User: What chemical problem does this site on the DUF3077 domain-containing protein from Pseudomonadaceae pose for an 82-residue minibinder?

Target: MANADDTTPPTPRPAGPRFIPLATTSQHSYFAPDAALFLRADAPDEALYDAAEDRMSAALDMLAVLERVDQDDAAIPNVFLICRALLLLISDAQSLYQAEHDRRRRRA

Starting binder: MEEDLEELKEIAEEMKEIAKDPDPNSPENIIKMQNLGLEAREIMIEFMEELAEGEDFSAKEIKEVLKALREVFQIYPDFFRQ

This is the structural model for those sequences.
């Protein structure tokens, strides 16, 4: 039997946080073929910027370390593997900088 | 490898020219900067493919490419901090 007391308009269900996929740089990288990375649509601008800065700083610090190694021979035996890590960090940083900037521009 | 290095140096020079623009953070310049960053990323991927295919690079050549990558990605974020 339908409940006649159910005359209240449907309450909008609280949507969980909306998620926006990271740009194709993070999901089209040579080493990350599957898309699995998303931003919360309501993440604070500061959180996006901080996440981007963390990743880019890590990549730049690693490059600075490599620059200071004595490289008179093939003493960097796993440059490919190091570059894989750098590519992931740089790609995610680029996606995050772009997302933060686009949100700021839209709100300005 | 020589192409990779030259391309990265050109990207860094273009980024520096945008930094000299009277309005370096204009929407047009931000788009240019974003595209340059994406180009540098593509070159990094090409460099990695060359390494995976077993091209014989000296440590000096590798260091020069890594140094050029660092230069590009040191300049790139500055345009998003403002």
């Amino acid at each position: 039997m339908a409940n006649a007391d159910d005359t209240t308009p449907p309450t909008p269900r609280p949507a969980g946080p909306r998620f926006i996929p990271l740009a194709t740089t993070s999901q089209h990288s040579y080493f990350a073929p599957d898309a699995a990375l998303f931003l919360r649509a309501d993440a604070p601008d500061e959180a996006l910027y901080d996440a981007a800065e963390d990743r880019m700083s890590a990549a730049l610090d690693m490059l600075a370390v490599l620059e200071r190694v004595d490289q008179d021979d093939a003493a960097i035996p796993n440059v490919f593997l190091i570059c894989r890590a750098l590519l992931l960090l740089i790609s995610d940083a680029q996606s995050l900088y772009q997302a933060e900037h686009d949100r700021r521009r839209r709100r300005a | 490898m020589e192409e990779d290095l030259e391309e990265l140096k050109e990207i860094a020079e273009e980024m520096k020219e945008i930094a000299k623009d009277p309005d370096p953070n204009s929407p047009e310049n931000i788009i240019k900067m974003q595209n340059l960053g994406l180009e540098a990323r593509e070159i990094m991927i090409e460099f990695m493919e060359e390494l995976a295919e077993g091209e014989d690079f000296s440590a000096k050549e590798i260091k020069e490419v890594l140094k050029a990558l660092r230069e590009v990605f040191q300049i790139y974020p500055d345009f998003f901090r403002q």

Model: The site is a long, mostly helical surface where greasy side chains lie beside charged and polar ones, so a binder must cover the former while accommodating the latter. The starting design uses its helices 2 and 3. All structures and binding effects here come from computation, not measurement.

User: The first step combines M44Q, M48F and E49L in helix 2 with A59E in helix 3. What happens?

Model: Computed binding goes down sharply. Binder M44 lies against target C83, L86, L87 and I90, whereas glutamine keeps only L87. F48 loses L87, position 49 makes no steady contact either way, and E59 sits near the like-charged target D70. Lost hydrophobic cover and repulsion are plausible causes, though neither is isolated.

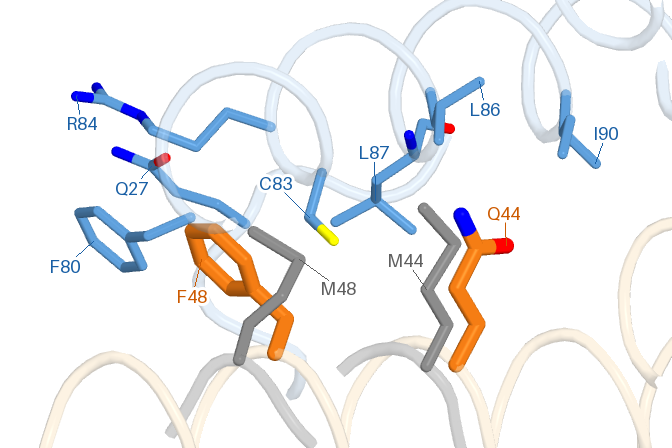
M48F and M44Q near target F80, C83, L87 and I90, with old side chains gray, new ones orange and target residues blue. Here and below, any dashes link polar atoms that lie close in one sampled model; the description keeps to bonds found in a majority of the models.

User: What about I45V, K67E, Y76N and Q82Y?

Model: This is expected to be a much weaker binder, and its pose changes. Shortening binder I45 loses target L87, and N76 gives up the tyrosine's contact with target Q94. Binder position 67 turns acidic and moves from target E67 to L60, perhaps through repulsion. Y82, at the tail, finds no lasting partner.

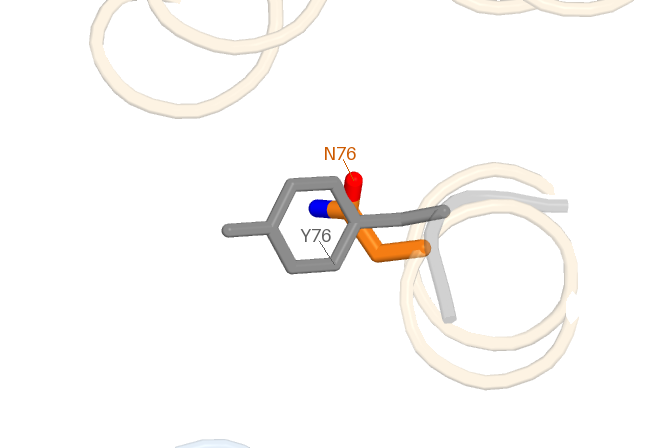
Y76N, with the old binder overlaid on the new pose and no target residue near enough to draw.

User: And Q34M, L38F, R41Y and F73L?

Model: Predicted binding is essentially unchanged. In helix 2, M34 adds target H101 to Q98, and F38 settles against target Q94. Y41 still hydrogen-bonds to target T25 but loses the arginine's bond to S91. In helix 3, L73 keeps target M56 and I90 and adds L60. Gains and losses may cancel, and the starting design remains the incumbent.

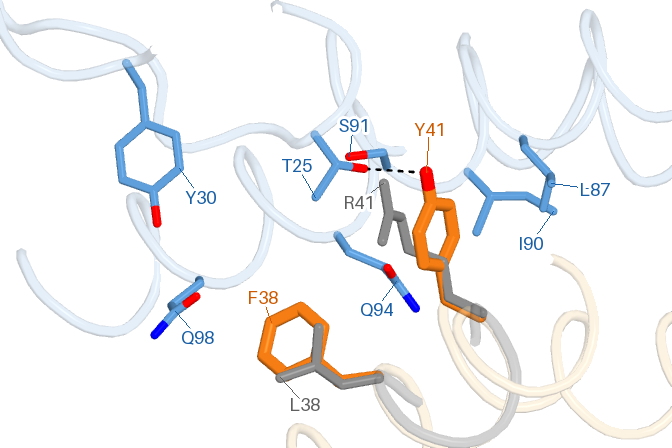
R41Y and L38F beside target T25, L87, S91 and Q94.

User: What does F73V do alone?

Model: It is predicted to weaken binding. Valine still reaches target M56 and I90, and adds L60, but binder M44 loses target L87 and I90. The small, branched side chain probably fills this hydrophobic space less well and disturbs neighboring packing.

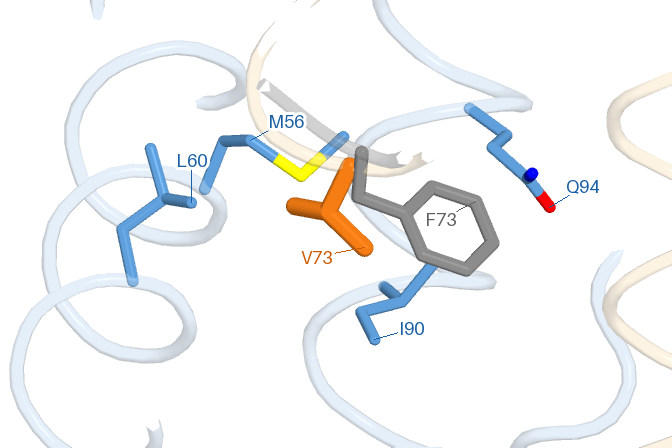
F73V among target M56, L60, I90 and Q94.

User: How about A52I, K67I, R70F and Y76N?

Model: The variant ranks far worse. No reliable pose emerges, so its contacts cannot be read. In the incumbent, binder A52 touches target F80, K67 and R70 meet target E67, and Y76 meets target Q94. Removing R70's salt bridge along with the neighboring positive charge could be costly, but the other edits may matter too.

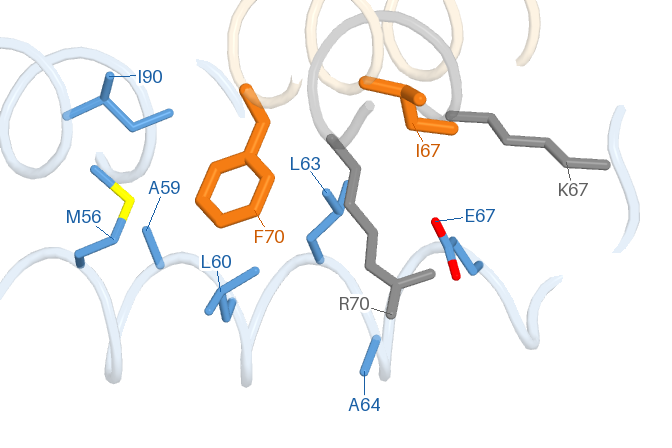
R70F and K67I with target L60, L63, A64 and E67.

User: What comes of P27N, near the beginning of helix 2?

Model: Computed binding goes up, making this the incumbent. Proline only grazes target R105, while asparagine rests against it and hydrogen-bonds to target H101. An amide can form bonds that proline's ring cannot, which likely suits this polar end of the site. Binder Y76 also gains a hydrogen bond to target Q94.

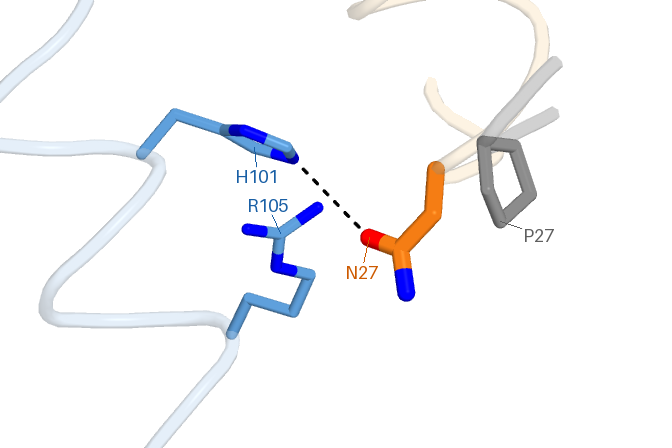
P27N next to target H101 and R105.

User: On that background, what do N27Q, I31F, I45A and R81M do?

Model: Together they are expected to reduce affinity. The longer Q27 loses the bond to target H101, F31 has no steady partner, and A45 hardly reaches target L87. In helix 3, M81 keeps target Y49 but cannot make the arginine's salt bridge with E53. Any of these could contribute.

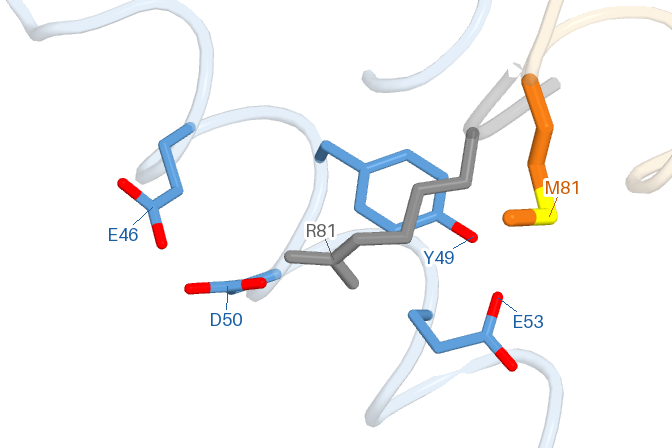
R81M facing target E46, Y49, D50 and E53.

User: Is A52S any different from the incumbent?

Model: It ranks about the same and is not kept. Both alanine and serine, late in helix 2, lie against target F80, so a small hydroxyl seems tolerated.

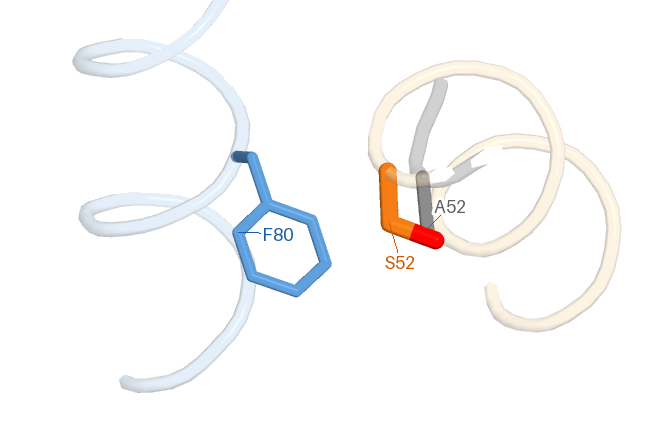
A52S beside target F80.

User: And K63R, in helix 3?

Model: Computed binding holds level, so lysine stays. It hydrogen-bonds to the backbone of target V69, whereas arginine leans on target E67. Both are long and positive, which may make them interchangeable beside this acidic stretch.

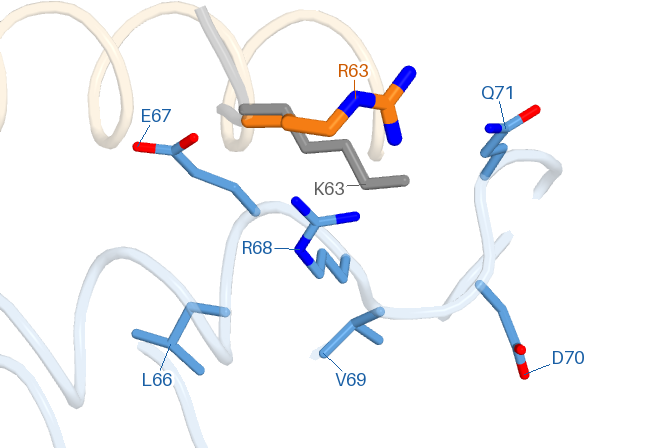
K63R near target E67, R68, V69 and D70.

User: What about I45A, L51F, K67Y and F80Y?

Model: This set is predicted to weaken binding. Binder F51 extends from target F80 to I76 and P77, Y67 stays on target E67, and Y80 adds target H101 to Y97. However, A45 nearly loses target L87, and binder R41 gives up its hydrogen bonds to target T25 and S91 for one to Q94. The added aromatic contact apparently does not compensate.

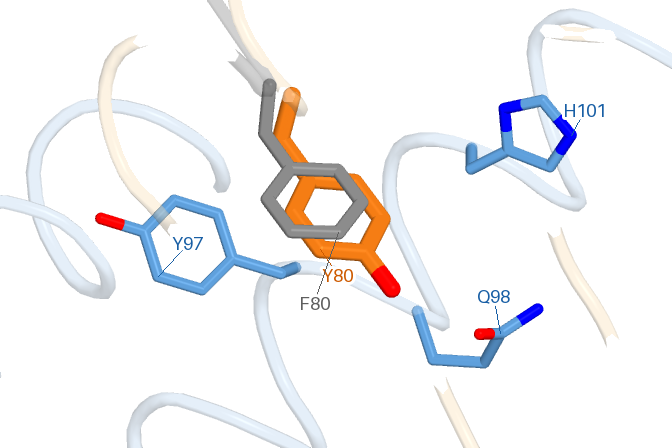
F80Y with target Y97, Q98 and H101.

User: And R41L, I45F, A59I and F80Y?

Model: The result is expected to be a weaker binder. L41 touches target I90 and S91, but its side chain cannot hydrogen-bond to T25 or S91. F45 only brushes target L87, so more bulk does not mean more contact. I59 stays on target Q71, and Y80 gains bonds to target Q98 and the R104 backbone. The helix 2 losses may outweigh these.

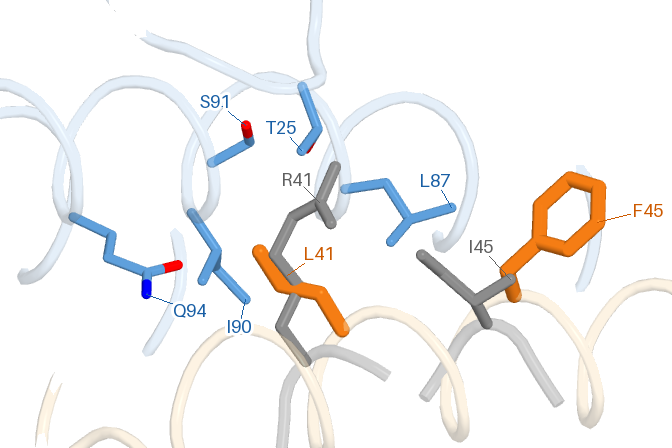
R41L and I45F near target T25, L87, I90 and S91.

User: What follows from L38Q, M44F, L51I and A52M, all in helix 2?

Model: Computed binding goes down, and the pose shifts. Binder Q38 engages target Q94 and I51 keeps target F80, but F44 loses target C83 and M52 leaves target F80. Binder G37 also loses its backbone bond to target Q94. The bulkier residues at 44 and 52 may push the helix out of place.

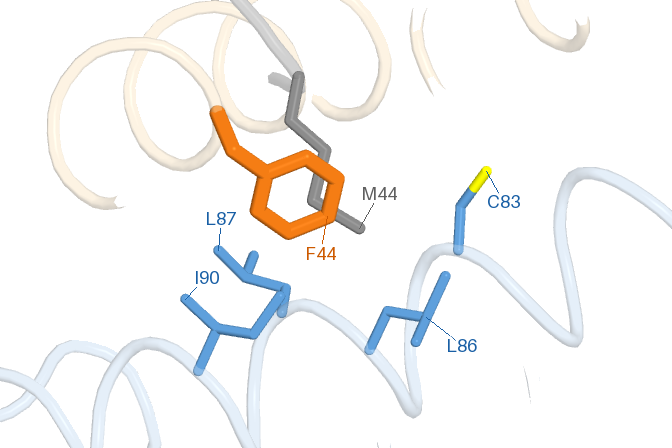
M44F among target C83, L86, L87 and I90.

User: What does Y76F do by itself?

Model: Predicted affinity barely moves, and tyrosine is retained. Phenylalanine loses target Q94, including the hydrogen bond, but keeps M56 and Y97. The ring seems to matter more than the hydroxyl, consistent with both Y76N variants ranking far worse, although those carry other edits.

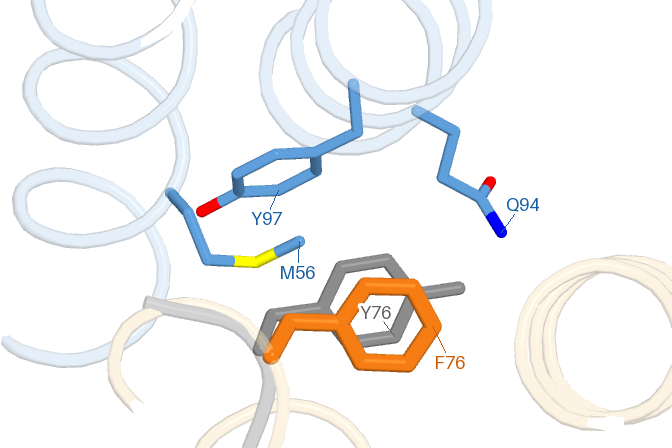
Y76F beside target M56, Q94 and Y97.

User: How do M48W, L66H, F73D and Q74I fare?

Model: They are expected to reduce affinity greatly. The complex has no dependable pose, leaving only the old contacts to reason from. Binder L66 covers target L63 and L66, and F73 covers target M56 and I90, so histidine and aspartate would bring polarity into greasy patches. Tryptophan might crowd target F80 and C83, while I74 replaces a glutamine touching target L60.

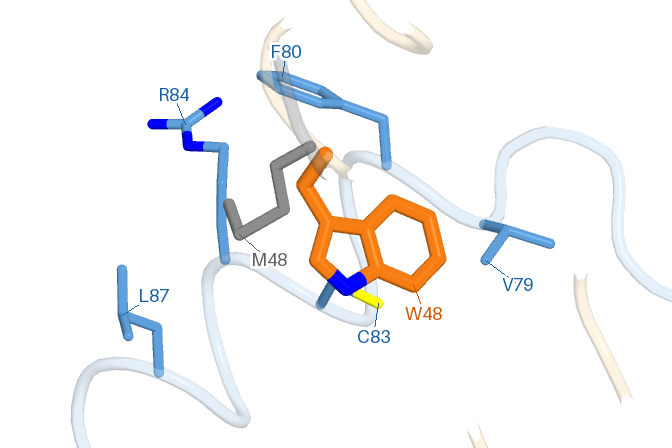
M48W, overlaid on the earlier design's pose, with target F80, C83, R84 and L87.

User: What about I31D, M48R, F57V and A59M?

Model: These are predicted to strengthen binding, and all carry into the new incumbent. Binder I31 scarcely meets target R105, whereas D31 forms a salt bridge with it. R48 loses target L87 but keeps F80, C83 and R84, and hydrogen-bonds to the F80 backbone. Loop residue V57 just grazes target D73 and I76.

Binder A59 touches only target Q71, but methionine spreads across V69, Q71, D72, A75, I76 and V79, with a backbone hydrogen bond to D73. Its flexible chain plausibly fits where glutamate and isoleucine stay at Q71, though no edit here can claim the gain alone.

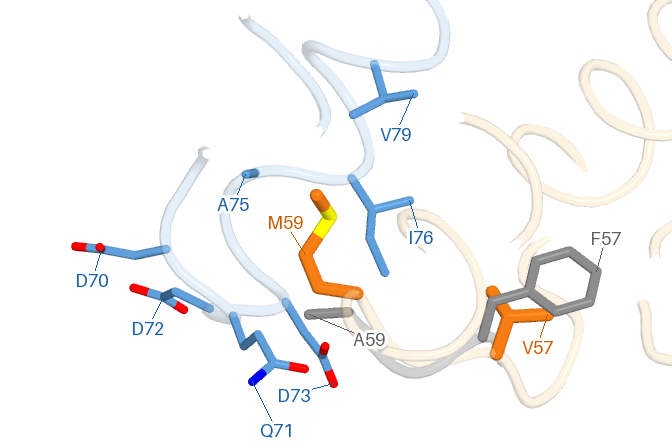
A59M and F57V near target Q71, D73, A75, I76 and V79.

User: And N27D, L66R, F73W and Y76F on top of that?

Model: Computed binding drops steeply. Binder D27 and R66 gain salt bridges to target R105 and D70 respectively, but R66 loses target L63. W73 keeps target M56 and I90 and reaches Q94, to which both F76 and binder G37 lose hydrogen bonds. Y76F is neutral earlier, so charge in the leucine patch or crowding at 73 seems a likelier cause.

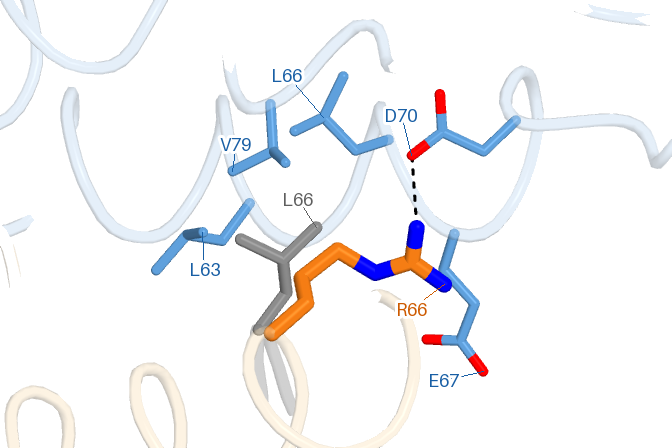
L66R among target L63, L66, E67 and D70.

User: Which design is best overall?

Model: The incumbent carrying P27N, I31D, M48R, F57V and A59M ranks better than the start and has a confidently predicted interface.

Final binder: MEEDLEELKEIAEEMKEIAKDPDPNSNENIDKMQNLGLEAREIMIEFREELAEGEDVSMKEIKEVLKALREVFQIYPDFFRQ

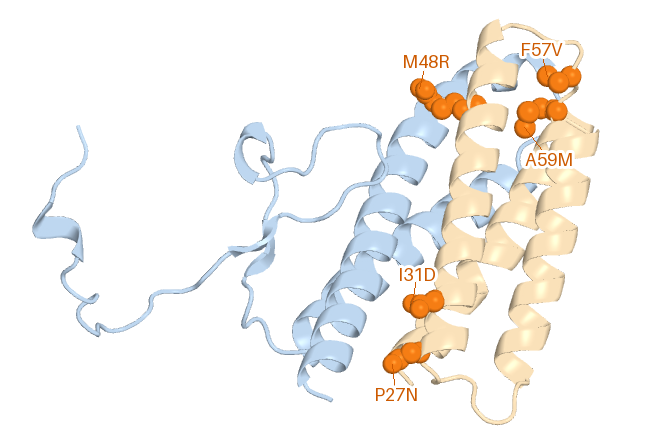
The final complex, with the target pale blue, the binder pale orange and side chains changed from the start as orange spheres.

User: So what does this target want from a binder?

Model: The predictions favor a well-fitted hydrophobic center: binder M44 and I45 over target L87 and its neighbors, L66 on the target's leucines, F73 on target M56 and I90, and an aromatic ring at 76. Position 52 does well small, and methionine at 59 reaches toward target I76 and V79.

Around that center, they favor matched polar groups: binder N27 and D31 near target H101 and R105, a hydrogen-bonding side chain at 41 for target T25, R48 at the target's F80 backbone, positive residues at 63, 67 and 70 around target E67, and R81 facing target E46, D50 and E53.

They disfavor valine at 73 and, more tentatively because those edits come in groups, shortening 45, putting polar or charged residues at 44, 66 or 73, losing the ring at 76, and placing acid beside the target's acids. Extra bulk or new salt bridges appear to offer little when they disturb the central packing.